Fitting an antibody Fv to a DUF6471 domain

This site asks a binder to cover a small uncharged patch of helix and loop while negotiating the acidic and basic side chains around it. Opposite charges sit side by side, so a group that pairs with one risks repelling its neighbour. The target is a DUF6471 domain-containing protein from Pseudomonadota.

Target sequence: MTGIEWSERAKALLKAELKRRNVGYRELAEKLTAMGIPETERNIANKISRGGFTAAFLLQCLSAIDCHTLRLSDG

Starting Fv: VH: QVQLVQSGAEVKKPGSSVKVSCKASGYTFDDYYMHWVRQAPGQGLEWMGIIFIYTGLTYYNQRFKGRVTITADESTSTAYMELSSLRSEDTAVYYCARGDKDELPLDYWGQGTLVTVSS VL: DIVMTQTPLSLSVTPGQPASISCRSSQSLLNEDGDTYLHWYLQKPGQSPQLLIYKVSNRFSGVPDRFSGSGSGTDFTLKISRVEAEDVGVYYCMQAYAMPPTFGQGTKLEIK

A model of the two together, with the target as the first chain:
């Protein structure tokens, strides 16, 4: 699997958890900022669209939406 | 024509509370954030906290730990900042300032509200 | 908290001459998304602060082009190419890279 394919997979995982909780990018930005991690809706959209975001960004987003587990594969 | 109009000056005794209002007009209130910044006489600017109007979430500067409460009433497009347990060092001009949700500068400011705390 | 240090704290300038104000942060403001949330404000005598420059180098609406901003990392500069009488006041830098946002201590600009 190429680096691009891994980036697309990371994007898909984050978007799925956001969708499951009905959290849009504006709400995510406000949640992150209220945790002390400044973000904007535009920056989040750009980071997720590229798919090459850091592991720290992923963990911050999951924390902001109270996601305590992440499944990497269904099978 | 963005306007932020604040309530008038207040004289308070130590130990009391003050609540300053900031009425916004000329824009969609919940599309932006509202910050509060204060300035003691002859001193610089000190950031107090923010409310994200859309979600109602807040973040406060820990220097004011538990003494600051920021709220908003969307029906009147008005934000409020309440500072409790007032001390003489809280004497300052208190500003509301609009925050752009995408660029994060404080782009429009209220006229300021002088709060004087004296025994 | 990120400490923002301005130099000089006071500046006296002959009209028509340039002015330069430095702002240094205690931590790098460089982030992975490329935006640097470093802003400049002017507080004219008896007035509220007003936004001049946002994100290092972008002039806010209505700000004359004699104002410019530059810098990266920890070192930022506001320049006025030709000082005019209306430029008198106190200049503040502010970082919004980390919570809480913090201001520099201010630089008072006066006309000689």

Binder residues are marked HC (heavy chain) or LC (light chain), and unmarked residues are the target's. Numbering is sequential along each chain. All structures and effects on binding are a model's presumably reasonable guesses, not measurements.

Trial 1. The change is M to V at LC position 99, where methionine lies against T33, G36 and P38. What it produces is essentially unaltered predicted binding. Valine reaches only P38, suggesting that the other contacts add little. Methionine stays.

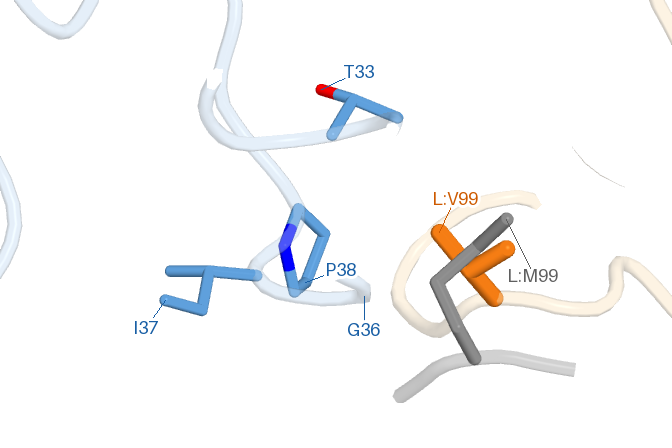
LC M99 to V beside T33, G36, I37 and P38, with the old side chain gray, the new one orange and target residues blue. Only one of the repeated predictions is pictured each time, with dashes for its possible hydrogen bonds; a bond that most other predictions lack is treated as absent in the text.

Trial 2. D goes to E at HC position 102, where aspartate sits near the like charge of E41. Against the best design so far, predicted binding is judged better, and the change is kept. Glutamate still neighbours E41, but it hydrogen-bonds to T40 and the backbone of E41 and R42, and rests against R42 in a salt bridge. The extra methylene probably brings these partners within reach.

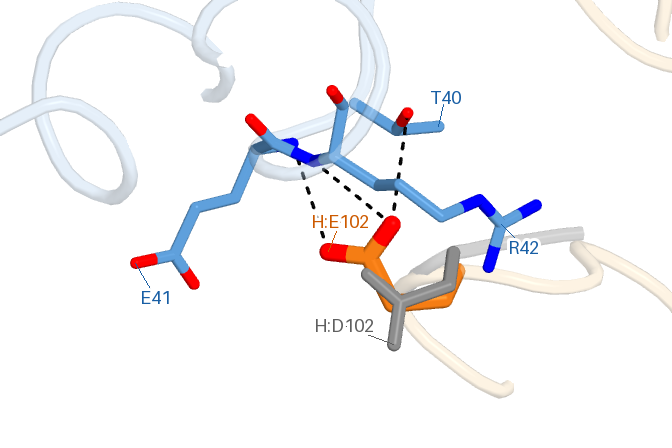
HC D102 to E, with T40, E41 and R42.

Trial 3. Y to D at HC position 54 comes with Y to Q at HC position 59. The first ring covers R26 and E30, the second A34 and G36. Following these changes, the Fv is predicted to bind far more weakly, and neither is kept. No reliable pose emerges. Losing aromatic surface or placing an acid near E30 could hurt, but the effects cannot be separated.

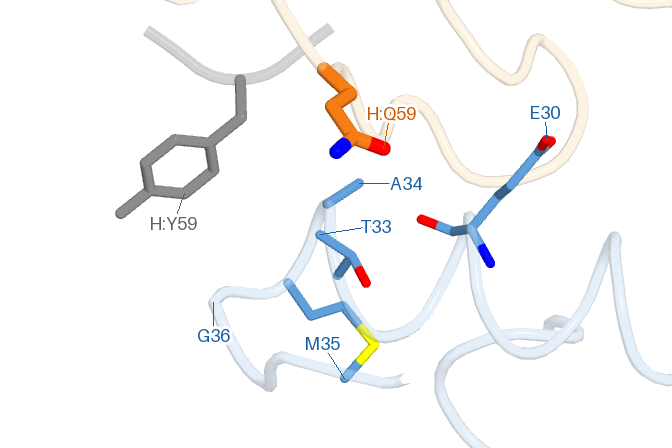
HC Y59 to Q, with A34, M35 and G36.

Trial 4. Y goes to R at LC position 97, which only grazes P38. Should the binder carry this change, its expected affinity falls sharply, so tyrosine stays. Arginine also grazes P38, but HC E102 loses its hydrogen bonds to T40, E41 and R42, suggesting an indirect disturbance of the fit.

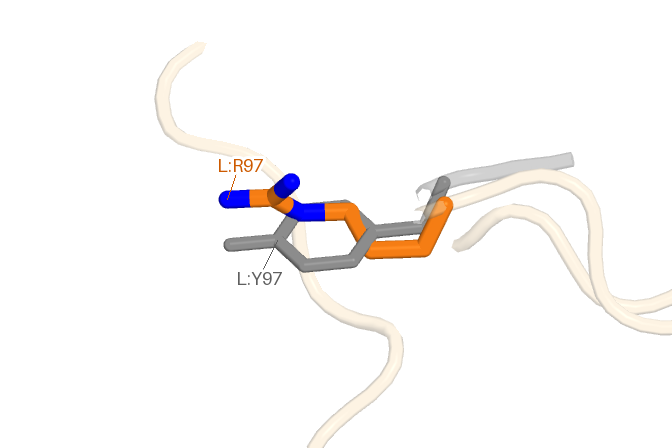
LC Y97 to R, with no target residue close enough to draw.

Trial 5. F to L at HC position 52 comes with K to R at HC position 101. Phenylalanine rests on E30, T33 and A34, while lysine touches R26 and pairs with E41. This binder is modelled to bind more strongly than the best design so far, and both changes are kept. Each new residue retains the old partners, though arginine brings its charge near R26. HC Y59 gains contact with M35, and HC E102 with E41. This trial alone cannot apportion the credit.

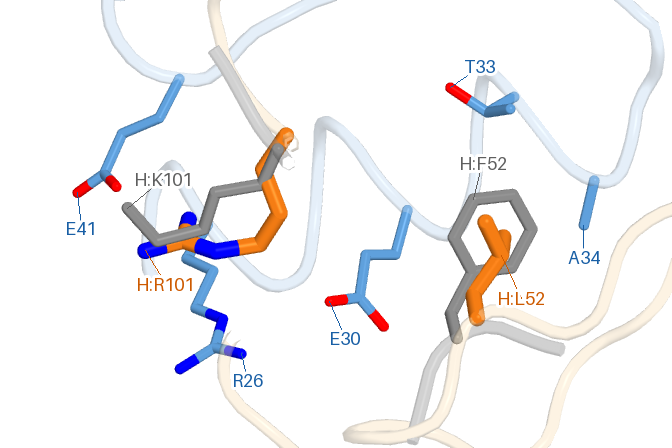
HC F52 to L and HC K101 to R, with R26, E30, T33, A34 and E41.

Trial 6. A goes to L at LC position 96, at the fringe of P38. The result is much the same predicted binding, and alanine stays. Leucine still only brushes P38, so its extra bulk apparently finds nothing useful to cover.

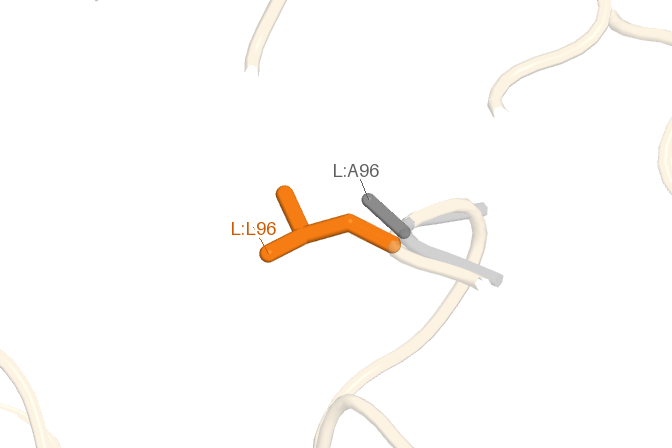
LC A96 to L, with no target residue in view.

Trial 7. L goes to Y at HC position 52, over E30, T33 and A34. Compared with the best design so far, computed binding is far worse, and leucine stays. Tyrosine touches the same residues, while LC D33 loses its salt bridge to K47. Since phenylalanine fits here, the hydroxyl is the likely problem, perhaps being buried without a partner.

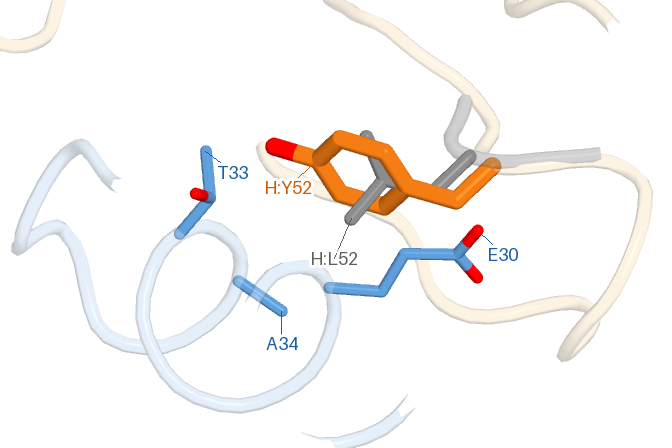
HC L52 to Y, with E30, T33 and A34.

Trial 8. D goes to N at HC position 31, which forms a salt bridge with R26. Following this change, the Fv is predicted to bind about as strongly as before. Asparagine scarcely reaches R26, so the bridge seems worth little, as is common for ion pairs exposed to water. Aspartate stays.

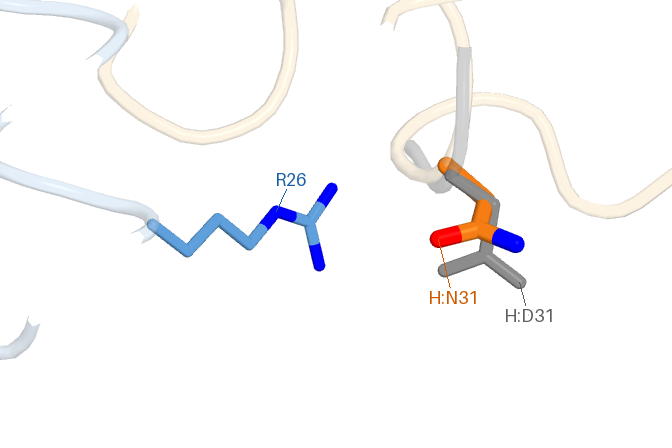
HC D31 to N, with R26.

Trial 9. L goes to H at HC position 52, where leucine meets E30, T33 and A34. Should the binder carry histidine, its expected affinity drops steeply, so leucine remains. There is no trustworthy pose to inspect, but a polar ring plausibly suits this largely nonpolar contact poorly.

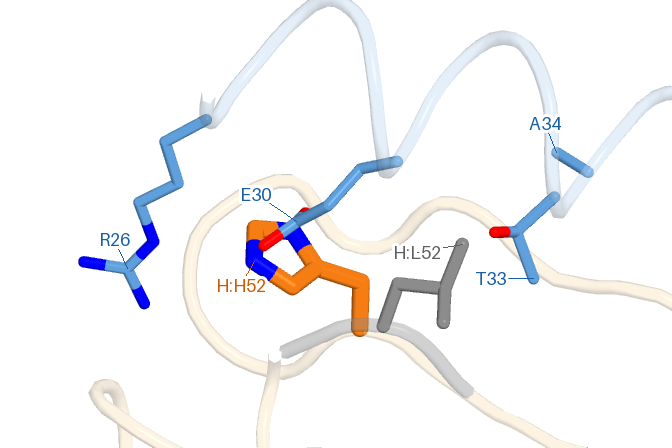
HC L52 to H, laid onto the earlier design's pose, with R26, E30, T33 and A34.

Trial 10. L goes back to F at HC position 52, on that same patch. This binder is modelled to bind about as strongly as the best design so far, which keeps leucine. Phenylalanine again covers E30, T33 and A34. The two hydrocarbons appear interchangeable, which points to HC R101 as the source of the gain in trial 5.

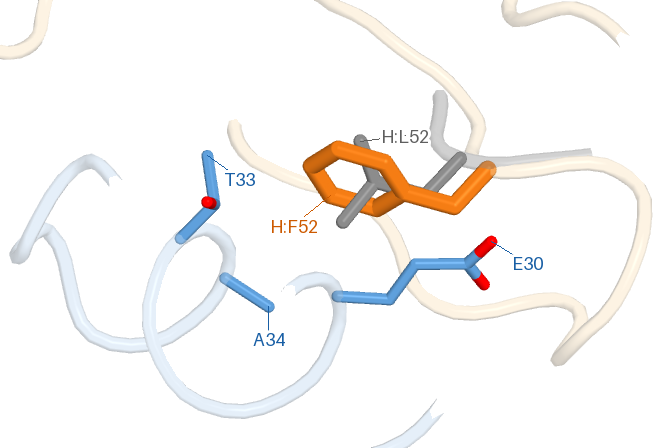
HC L52 to F, with E30, T33 and A34.

Trial 11. Y goes to T at LC position 97, in glancing contact with P38. What this produces is tighter predicted binding, and threonine is kept. It too hardly meets P38, but LC D35 trades its salt bridge with R42 for a hydrogen bond to N43, and HC T55 regains contact with E27. A small neutral residue may let the Fv settle differently, though the local contacts do not explain the gain.

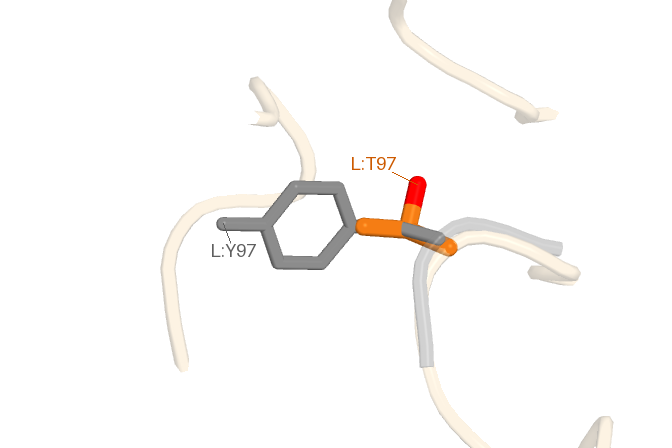
LC Y97 to T, with no target residue close enough to draw.

Trial 12. With LC T97 in place, L again goes to F at HC position 52, against E30, T33 and A34. Predicted binding is judged equivalent to that of the best design so far, and leucine stays. The ring keeps those contacts, while LC M99 picks up T33 and HC Y59 lets go of M35, apparently an even exchange.

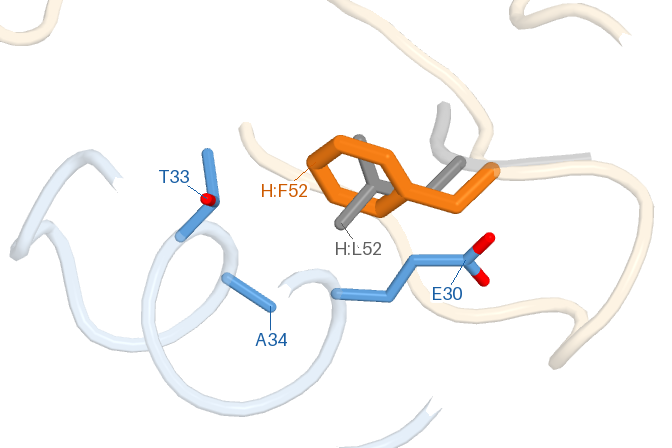
HC L52 to F, beside E30, T33 and A34.

Trial 13. Y goes to V at HC position 59, whose ring spans A34, M35 and G36 at the end of a helix. Following this change, the Fv is predicted to bind more weakly, so tyrosine stays. Valine touches only A34 and is presumably too short to cover the rest.

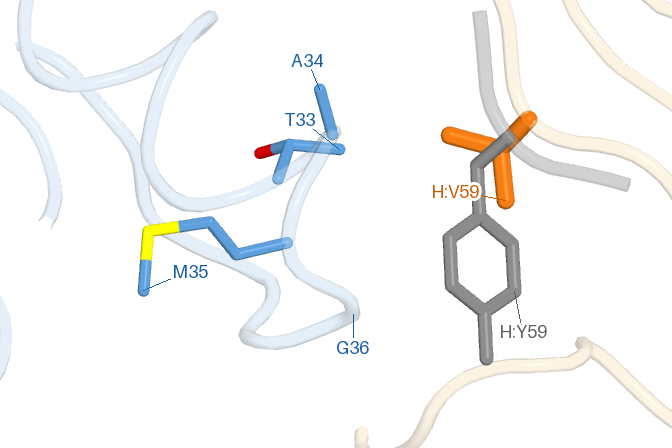
HC Y59 to V, with T33, A34, M35 and G36.

Trial 14. R goes to Y at HC position 101, where arginine leans on R26 and pairs with E41. Should the binder carry tyrosine, its expected affinity falls a long way, and arginine is retained. The complex has no dependable pose. Loss of the salt bridge is a likely cause, although the ring may also fit badly.

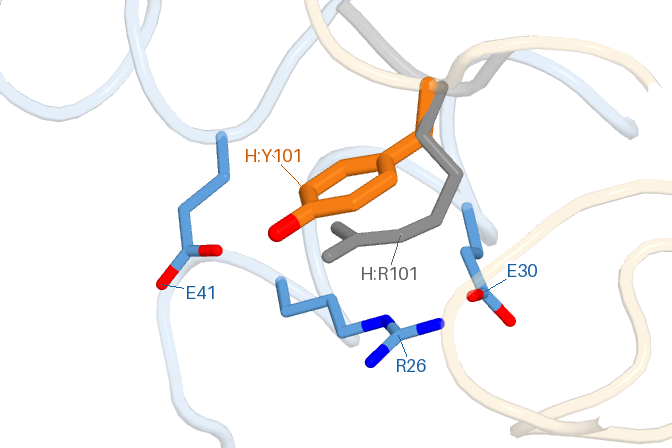
HC R101 to Y, with R26, E30 and E41.

Trial 15. T to H at HC position 55 comes with R to N at HC position 101. Threonine touches E27 and hydrogen-bonds to E30, while arginine meets R26 and E41. This binder is modelled to bind far more weakly than the best design so far, and both changes are dropped. Its pose is uncertain. Either change could break a useful polar contact, so neither can be singled out.

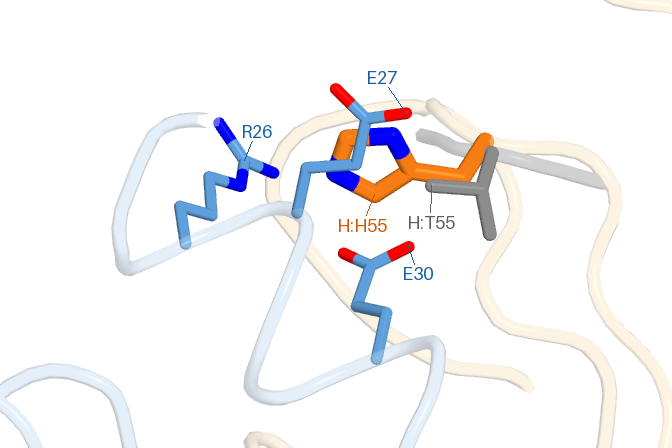
HC T55 to H, laid onto the earlier design's pose, with R26, E27 and E30.

Trial 16. P goes to S at HC position 105, which has no consistent contact with the target. The result is tighter predicted binding, and serine is kept. It makes no lasting contact either, and HC E103 loses its salt bridge to R42, so the contacts offer no explanation. Removing proline's backbone restraint may let the third HC loop sit more comfortably.

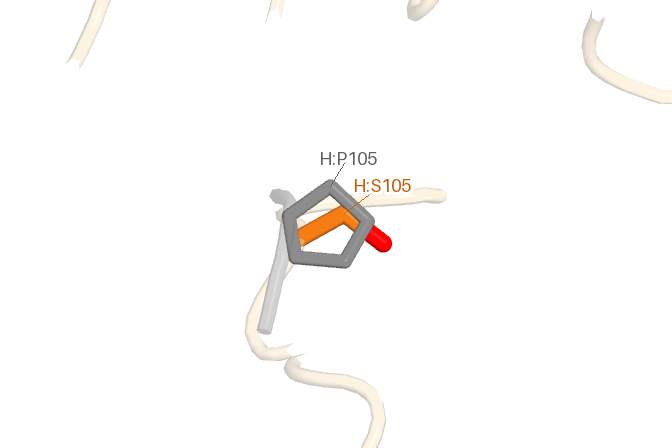
HC P105 to S, with no target residue in view.

Trial 17. T goes to V at HC position 58, which just brushes A34. Against the best design so far, computed binding is about equal, and threonine stays. Valine is similar in shape and just as marginal, suggesting that the hydroxyl matters little.

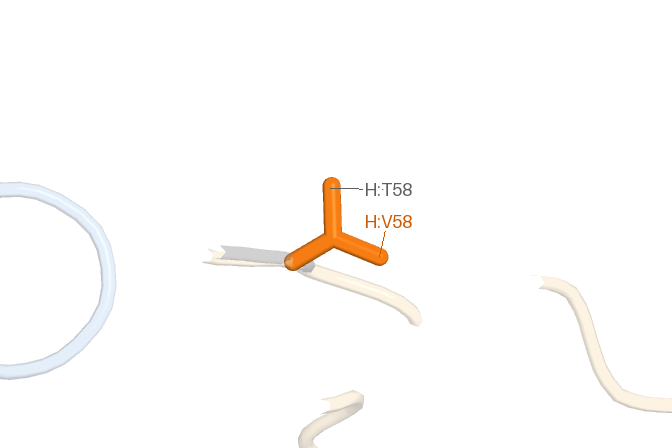
HC T58 to V, with no target residue close enough to draw.

Trial 18. Y goes to H at HC position 33, which lies against E30. Following this change, the Fv is predicted to bind about as strongly as before, and tyrosine stays. Histidine keeps the E30 contact, so a smaller ring seems sufficient. LC E32 loses both its salt bridge to K47 and its closeness to the like charge of E39, effects that may cancel.

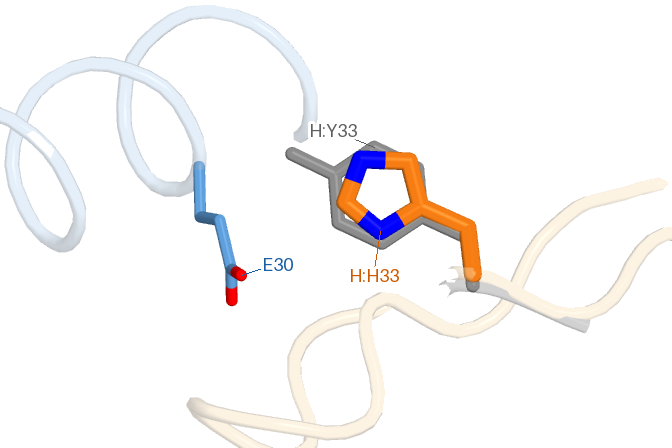
HC Y33 to H, with E30.

The best design overall is that of trial 16, carrying HC L52, HC R101, HC E102, HC S105 and LC T97. It is predicted to bind far better than the start, with a confidently modelled interface.

Final Fv: VH: QVQLVQSGAEVKKPGSSVKVSCKASGYTFDDYYMHWVRQAPGQGLEWMGIILIYTGLTYYNQRFKGRVTITADESTSTAYMELSSLRSEDTAVYYCARGDREELSLDYWGQGTLVTVSS VL: DIVMTQTPLSLSVTPGQPASISCRSSQSLLNEDGDTYLHWYLQKPGQSPQLLIYKVSNRFSGVPDRFSGSGSGTDFTLKISRVEAEDVGVYYCMQATAMPPTFGQGTKLEIK

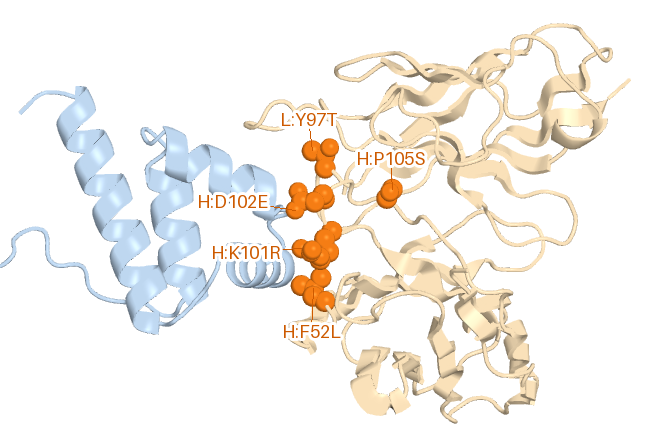
The whole final complex, with the target pale blue, the binder pale orange and side chains that differ from the start as orange spheres.

Over the helix from E30 to M35, the predictions favor a hydrocarbon side chain, leucine or phenylalanine, at HC position 52 and the reach of tyrosine at HC position 59. HC Y54 and HC T55 also meet E30 and are sensible to keep, though neither is tested alone. Around T40 to R42, they favor arginine at HC position 101 to pair with E41, and glutamate at HC position 102 to reach the target's backbone. Just outside the contact, they prefer threonine at LC position 97 and serine at HC position 105.

They argue against polar rings at HC position 52, a short side chain at HC position 59, tyrosine at HC position 101 and arginine at LC position 97. Not every salt bridge needs preserving: predicted binding holds without the one from HC D31 to R26, and improves even as those from LC D35 and HC E103 to R42 are lost.